# Reshaping a three-helix contact surface on a DUF86 domain

The target is a DUF86 domain-containing protein from Spirochaetaceae, and the binder is an 80-residue minibinder. The structures and the verdicts on binding here are all computed; no experiment stands behind them, and whether any of these proteins really binds is unknown.

Target sequence: MHYNGVVQRKIAMLDDQLLQIEKHISSLSYEEFKDNWLLKSGAERALQVAVEIMIDIAERIIALNNAGPAESAAKAMEKLESLEIIKSAEPYRSMVKFRNIIVHEYEEIDPQIMWDLLQNRLDDFRAFRDELDQVK

Starting binder sequence: DEDALELLRLVLSDDEDAARRFAELARRLFPSPRVRWRVIYAIVPPAGAVEDEAARERLAEEIVARRRPELEEEQRRARQ

A model of the two together, with the target as the first chain:
Amino acid sequence: MHYNGVVQRKIAMLDDQLLQIEKHISSLSYEEFKDNWLLKSGAERALQVAVEIMIDIAERIIALNNAGPAESAAKAMEKLESLEIIKSAEPYRSMVKFRNIIVHEYEEIDPQIMWDLLQNRLDDFRAFRDELDQVK
Amino acid sequence: DEDALELLRLVLSDDEDAARRFAELARRLFPSPRVRWRVIYAIVPPAGAVEDEAARERLAEEIVARRRPELEEEQRRARQ
């Protein structure tokens, strides 16, 4: 990886966030998760933070390429695609859109939906990180 | 259905205000948080389903068809 130290630190923060989420998932069943208000709130926040780190990484890479700023976080993902840093803006653009909706929805995310995100969507963050590692 | 199309338009918009307006509209159309979150999850991910106009329109029609009975039942309950 040949990004500057700031980008490298942000990638490490993303990795740490994913590991913390996995630690809580690997130790629980859905039944233990669905009725624990504190875990659900923490998981929701942890996923939001992971998206925020992804956006920050994208914006910093755009700046390093003198290609910005992007008009929005969703546009930042499209710009990474046009710069050939990532192969496609999706699913990352949609992850940003979903996070933006969560911020304005004050009621708790349905526990079954949150569980599906924790079980099946963490790989999207890993794919993002892996694409960044492959760029030289 | 104009409501479903507006929700989809707001999801696709890059306007900073679009997410807030989406959440406000979704709360008005689907007062039950459980129903509302199912609608949100159906139309936002996965991103591939909303990449083109035809896929977006099919998703909007599916949301309206699957949620119409629930919406009508919730509106009936809210009046009582």

The starting design lays its first three helices on the target, while its fourth makes no listed contact. The core of the interface is on binder helix 3, where W37, I40, Y41 and V44 all rest against the target's F98, and W37 and I40 also reach I102 and I101 respectively. Binder helix 2 adds A19 and F22 against target I101, with R20 and A23 beside H104. Charge frames this greasy centre: binder R27 and R36 pair with target acids around E105, and binder D14 pairs with K75 and K97. The backbones of binder V11 and S13 also hydrogen-bond to K97.

## V11E, P45F and E61A

Three edits arrive together: V11E on helix 1, P45F near the end of helix 3, and E61A on helix 4. The triple mutant appears strongly beneficial to binding, by prediction, and becomes the current lead.

Position 11 keeps its backbone hydrogen bond to K97, extends it to R93, and gains a salt bridge from the new glutamate to R93. Proline 45 had no steady contact; phenylalanine now covers S94, M95, F98 and R121. Residue 61 touches nothing on the target before or after. The likely reason is added contact at both 11 and 45, a negative charge facing an arginine and an aromatic ring on a partly greasy patch, but the edits are not separated here.

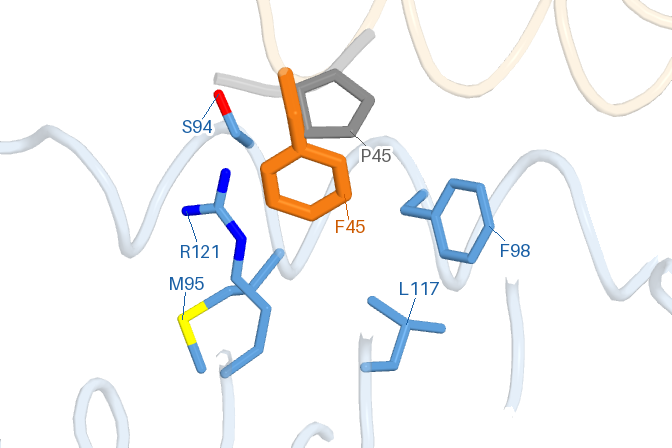
Close-up of P45F, with the old side chain in gray, the new one in orange and target residues S94, M95, F98, L117 and R121 in blue. Only one of the repeated predictions is pictured each time, with dashes for its possible hydrogen bonds; the text goes by what most predictions agree on, which may be fewer bonds.

## R20Y

This mutant replaces R20, on helix 2, with tyrosine. The interaction it makes is predicted to keep the strength of the current lead, which stays in place.

Arginine 20 lies against the target's H104, and so does the tyrosine. One flat, partly polar side chain stands in for another, which probably explains why so little changes.

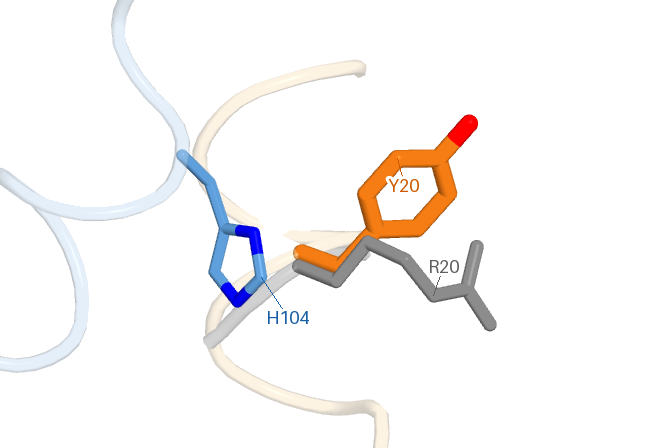
Close-up of R20Y beside target residue H104.

## W37F

Here W37, in the middle of helix 3, becomes phenylalanine. Predicted affinity goes up, and this mutant is the new current lead.

Tryptophan 37 spans F98, I102, E105 and the stretch from E108 to D110, and its side chain hydrogen-bonds to the backbone of E108. Phenylalanine gives up that bond and the contact with F98 but holds the rest. Nearby, binder Y41 picks up a hydrogen bond to R121, and R38 settles against I113. A plausible reading is that a smaller aromatic ring keeps most of the contact while letting its neighbours sit better.

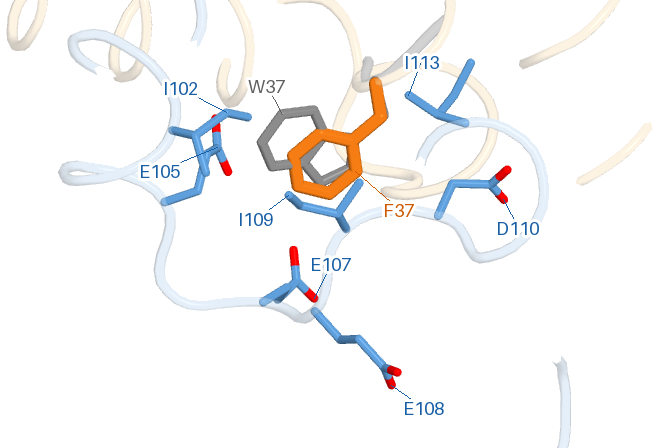
Close-up of W37F with target residues I102, E105, E107, E108, I109, D110 and I113.

## S13D

The edit puts aspartate at S13, in the loop after helix 1. Affinity for the target after S13D is predicted to be reduced, so the current lead stays.

The hydrogen bond to K97 comes from the backbone of residue 13, and it survives the swap. Next door, D14 gains a salt bridge with R93 but comes close to another acid, E78, instead of E71. The listed contacts do not account for the drop. One possibility is repulsion within the binder, since D14 and D15 already make this loop acidic.

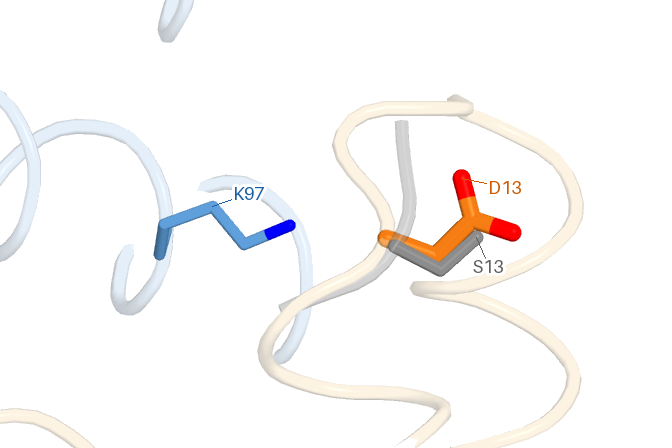
Close-up of S13D and target residue K97.

## S13D and A19S

S13D returns, now joined by A19S on helix 2. The double mutant's binding is predicted to underperform the current lead, which is retained.

Serine 19 keeps alanine's contacts with N100 and I101 and adds a hydrogen bond to K97. Residue 13 again holds K97 through its backbone. Elsewhere, D14 loses its salt bridge with K75 and Y41 loses its hydrogen bond to R121. Since S13D alone also ranks lower, it may be what holds this pair back, though the pair itself cannot prove that.

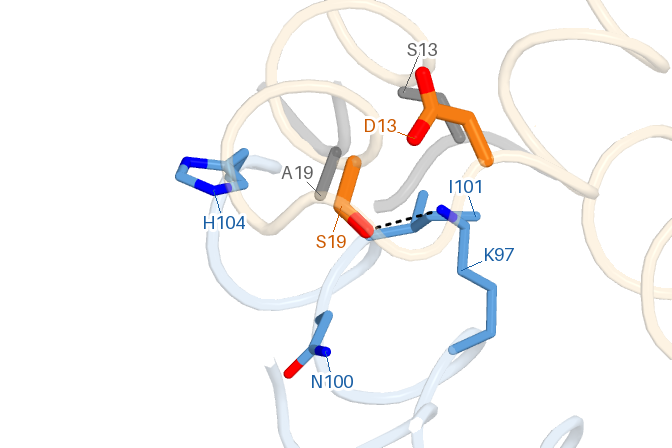
Close-up of S13D and A19S with target residues K97, N100, I101 and H104.

## R38A

Here R38, on helix 3, is cut back to alanine. The edit appears detrimental to binding, by prediction, and the lead does not change.

Arginine 38 forms a salt bridge with D110 and rests against I113. Alanine is left with only a faint contact to I113. Losing a positive charge opposite an aspartate may contribute to the drop.

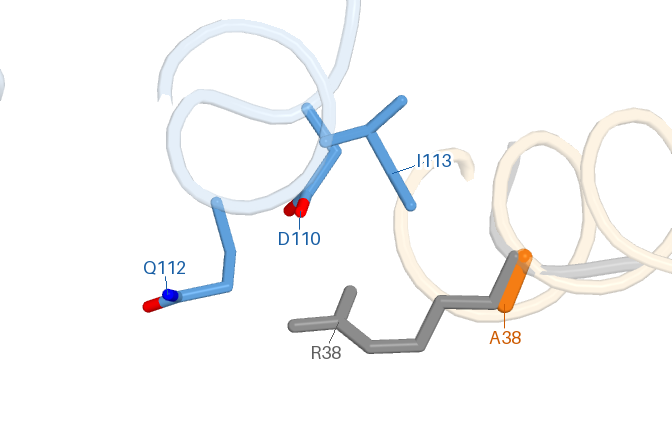
Close-up of R38A with target residues D110, Q112 and I113.

## A23S

This mutant places serine at A23, on the face of helix 2 that meets H104. Its interaction is predicted to lose strength against the current lead, which stands.

On paper the contacts improve: the serine keeps its place against H104 and adds hydrogen bonds to the backbone of H104 and to E105. The contacts therefore do not explain the result. A possible cost is burying a polar group where a small, nonpolar one sat comfortably.

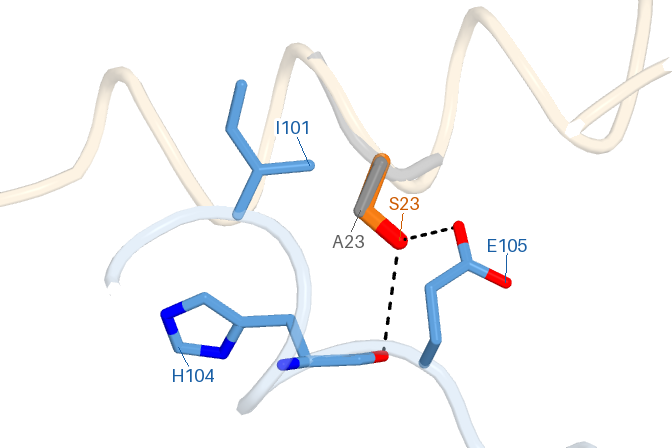
Close-up of A23S with target residues I101, H104 and E105.

## D14E

D14, in the loop after helix 1, is lengthened to glutamate. Predicted affinity is flat, and the lead carries on unaltered.

Aspartate 14 pairs with K75 while lying uncomfortably near the acidic E71. Glutamate still rests against K75 but pairs with K97 instead, and it hydrogen-bonds to S72. The negative charge is kept and simply finds another lysine, which is probably why the change is neutral.

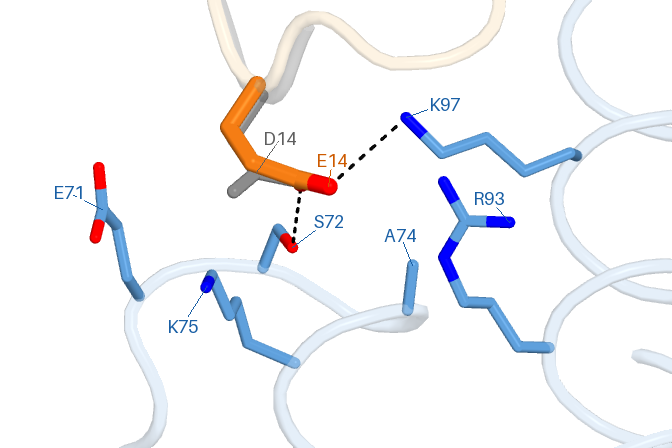
Close-up of D14E with target residues E71, S72, A74, K75, R93 and K97.

## A19S and P69I

A19S appears again, this time without S13D and alongside P69I, far along helix 4. Affinity for the target after the two edits is predicted to be improved, and this mutant becomes the current lead.

Serine 19 hydrogen-bonds to K97 while keeping alanine's contacts with N100 and I101. Residue 69 has no steady target contact in either form. The extra polar contact from S19 is the likelier source of the gain, but P69I might help through the binder's own fold, and nothing here separates the two.

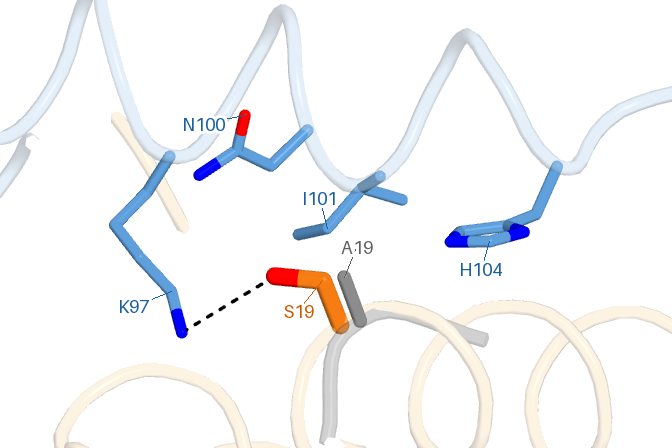
Close-up of A19S with target residues K97, N100, I101 and H104.

## R38A on the newer lead

The same R38A edit is now made in the background that carries S19 and I69. This time the mutant's binding is predicted to parallel the current lead, which remains.

The contact changes are those seen before: the salt bridge with D110 goes, and only a slight touch on I113 is left. The same loss was costly earlier and is neutral now, so the pairing with D110 looks helpful at most, not essential. The contacts do not say why the background matters.

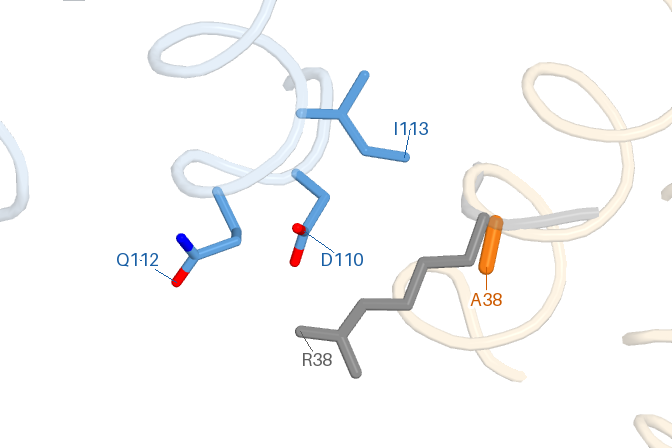
Close-up of R38A in the newer background with target residues D110, Q112 and I113.

## P46G

P46, near the end of helix 3, becomes glycine. The edit appears beneficial to binding, by prediction, and the mutant is the new current lead.

Neither residue touches the target steadily, so any benefit must be indirect. Around it, the backbone of G48 gains a hydrogen bond to R93, V44 meets K97 and I40 meets E105, while the backbone bond from L10 to K97 is lost. Glycine is far more flexible than proline, which may let this end of the helix settle more closely.

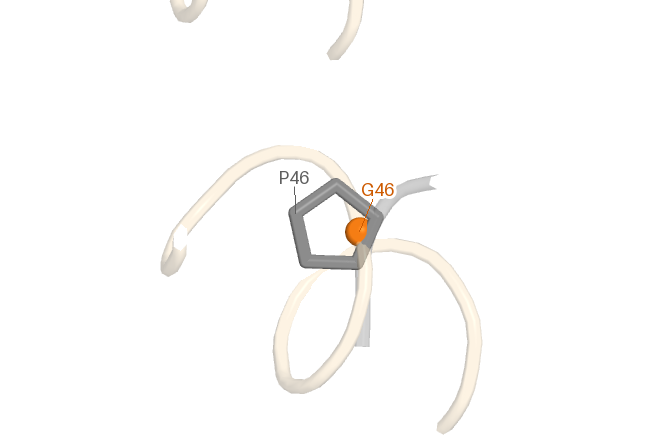
Close-up of P46G, where no target residue is close enough to be drawn.

## E11L

Position 11, now a glutamate, is changed to leucine. The interaction is predicted to keep the strength of the current lead, which stays.

Leucine loses the salt bridge with R93 but keeps the backbone hydrogen bond to K97 and lies along that lysine's side chain. The greasy contact may make up for the missing charge pair, so the salt bridge does not look indispensable.

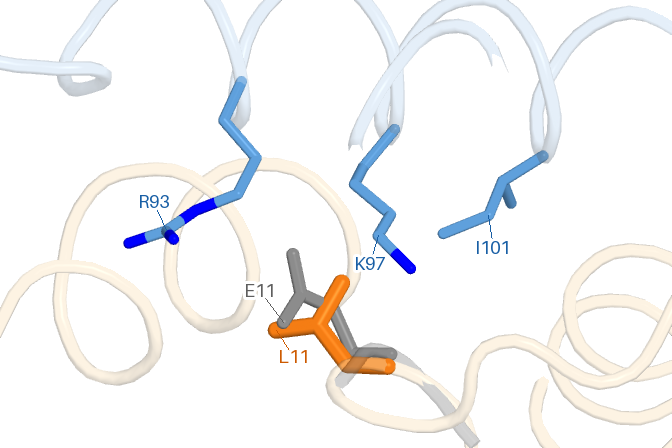
Close-up of E11L with target residues R93, K97 and I101.

## E11Y

The same glutamate is now replaced by tyrosine. Predicted affinity goes down by a large margin, and the lead is kept.

Tyrosine's own contacts look much like leucine's: no salt bridge with R93, the backbone bond to K97 intact, and the side chain against K97. The lost charge pair alone is thus a poor explanation. The bulk of the ring may be the trouble, as Y41 on helix 3 loses its contact with F98 and its hydrogen bond to R121.

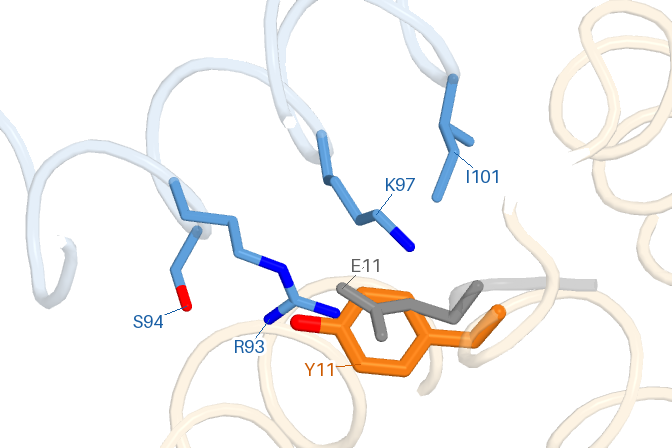
Close-up of E11Y with target residues R93, S94, K97 and I101.

## E11M and F45L

Two edits come together: E11M on helix 1 and F45L on helix 3. Affinity for the target after both is predicted to be sharply reduced, and the lead is unchanged.

Methionine 11 has only faint contact with R93 and K97, without even the backbone hydrogen bond. Leucine 45 still covers S94, M95 and F98 but no longer reaches R121. Helix 3 also loses the Y41 bond to R121 and the V44 backbone bond to S94. Contact is thinner at both sites, and the blame cannot be divided.

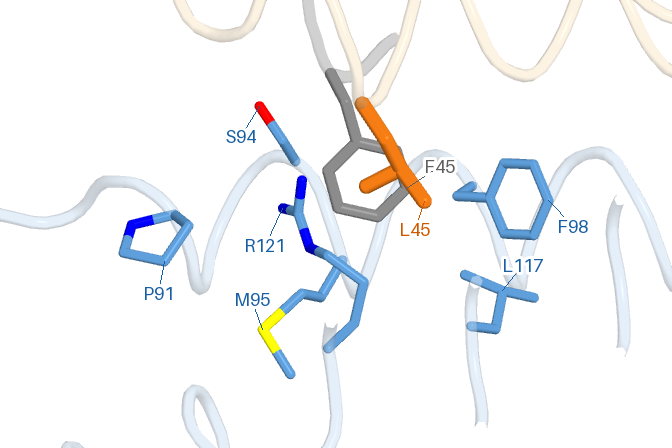
Close-up of F45L with target residues P91, S94, M95, F98, L117 and R121.

## P33A and R34Y

This mutant changes two neighbours at the start of helix 3, P33A and R34Y. Its binding is predicted to parallel the current lead, which stays.

Proline 33 rests against E107, and alanine keeps only a trace of that contact. Residue 34 grazes D110 both as arginine and as tyrosine. These look like edge positions whose side chains add little.

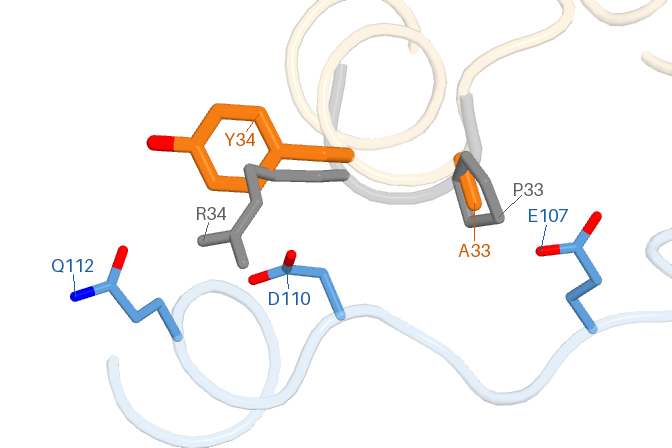
Close-up of P33A and R34Y with target residues E107, D110 and Q112.

## S19P, R36Y and F45L

Three edits are combined: S19P on helix 2, with R36Y and F45L on helix 3. The triple mutant appears strongly detrimental to binding, by prediction, and the lead holds.

Proline 19 keeps the contacts with N100 and I101 but loses the hydrogen bond to K97. Tyrosine 36 trades salt bridges with E105 and E107 for a single hydrogen bond to E105. Leucine 45 drops M95 and R121. Each edit gives something up, and their shares cannot be told apart.

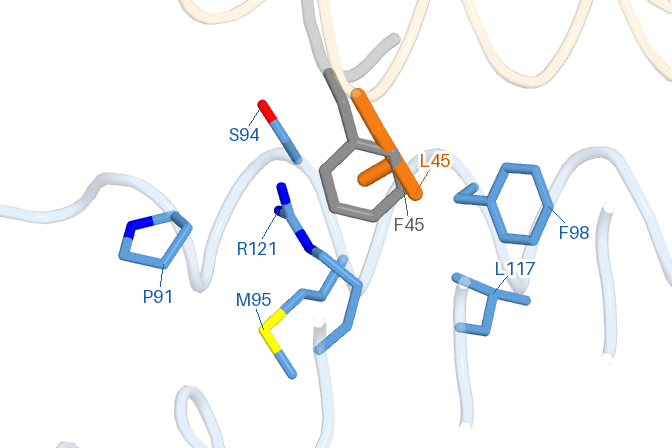
Close-up of F45L with target residues P91, S94, M95, F98, L117 and R121.

## S19G

Serine 19 on helix 2 becomes glycine, with nothing else altered. The interaction is predicted to lose a great deal of strength against the current lead, which stays.

The hydrogen bond to K97 disappears, and the firm contacts with N100 and I101 fade to a light touch. Glycine has no side chain to make them, which is the probable reason.

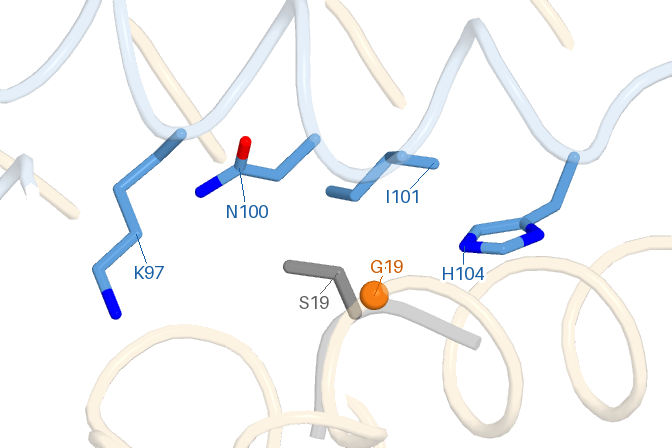
Close-up of S19G with target residues K97, N100, I101 and H104.

## F22W

F22, on helix 2, is enlarged to tryptophan. Predicted affinity goes down, again by a large margin, and the lead is not replaced.

Both rings rest against I101. What changes is the surroundings: E11 loses its salt bridge with R93, and S19 loses contact with I101. The larger ring may be too bulky here and push its neighbours out of place.

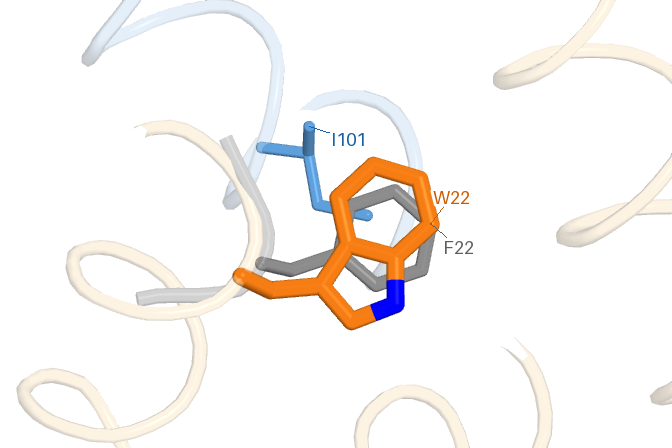
Close-up of F22W and target residue I101.

## The final design

The best design overall is the P46G mutant, which carries V11E, A19S, W37F, P45F, P46G, E61A and P69I. It is predicted to bind far better than the starting design, with a confidently modelled interface.

Final binder sequence: DEDALELLRLELSDDEDASRRFAELARRLFPSPRVRFRVIYAIVFGAGAVEDEAARERLAAEIVARRRIELEEEQRRARQ

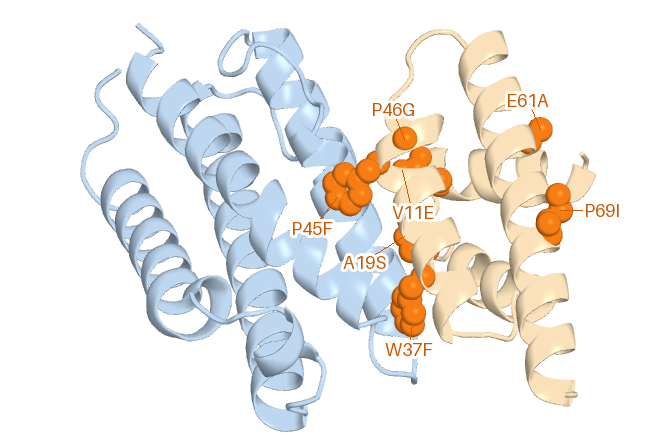
The whole final complex, with the target in pale blue, the binder in pale orange and the side chains that differ from the start as orange spheres.

## What this target wants from a binder

The predictions favor a greasy, well-fitted centre built on binder helices 2 and 3. Position 37 prefers phenylalanine to tryptophan, while position 22 prefers phenylalanine and does poorly with tryptophan, so aromatic rings suit this surface only at the right size. I40, Y41 and V44 surround the target's F98 and were never changed. Phenylalanine at 45 seems to help, although it arrived with other edits, and leucine there appears only in combinations that fared badly.

Small side chains suit the tighter part of helix 2. Alanine is favored over serine at 23. At 19, serine is clearly favored over glycine, and its advantage over alanine is likely but not isolated.

Near K75, R93 and K97, an acid at 14 works as aspartate or glutamate. Position 11 accepts glutamate or leucine but not tyrosine, and a further acid at 13 is best avoided. Opposite the target's acids from E105 to D110, the arginines at 27 and 36 are sensible to keep, though neither was changed alone; R38 matters in one background and not in another. Positions 20, 33 and 34 look tolerant of the changes seen here.

Finally, P46G is a reminder that a residue with no target contact can still matter, and A23S that extra hydrogen bonds do not guarantee a better prediction.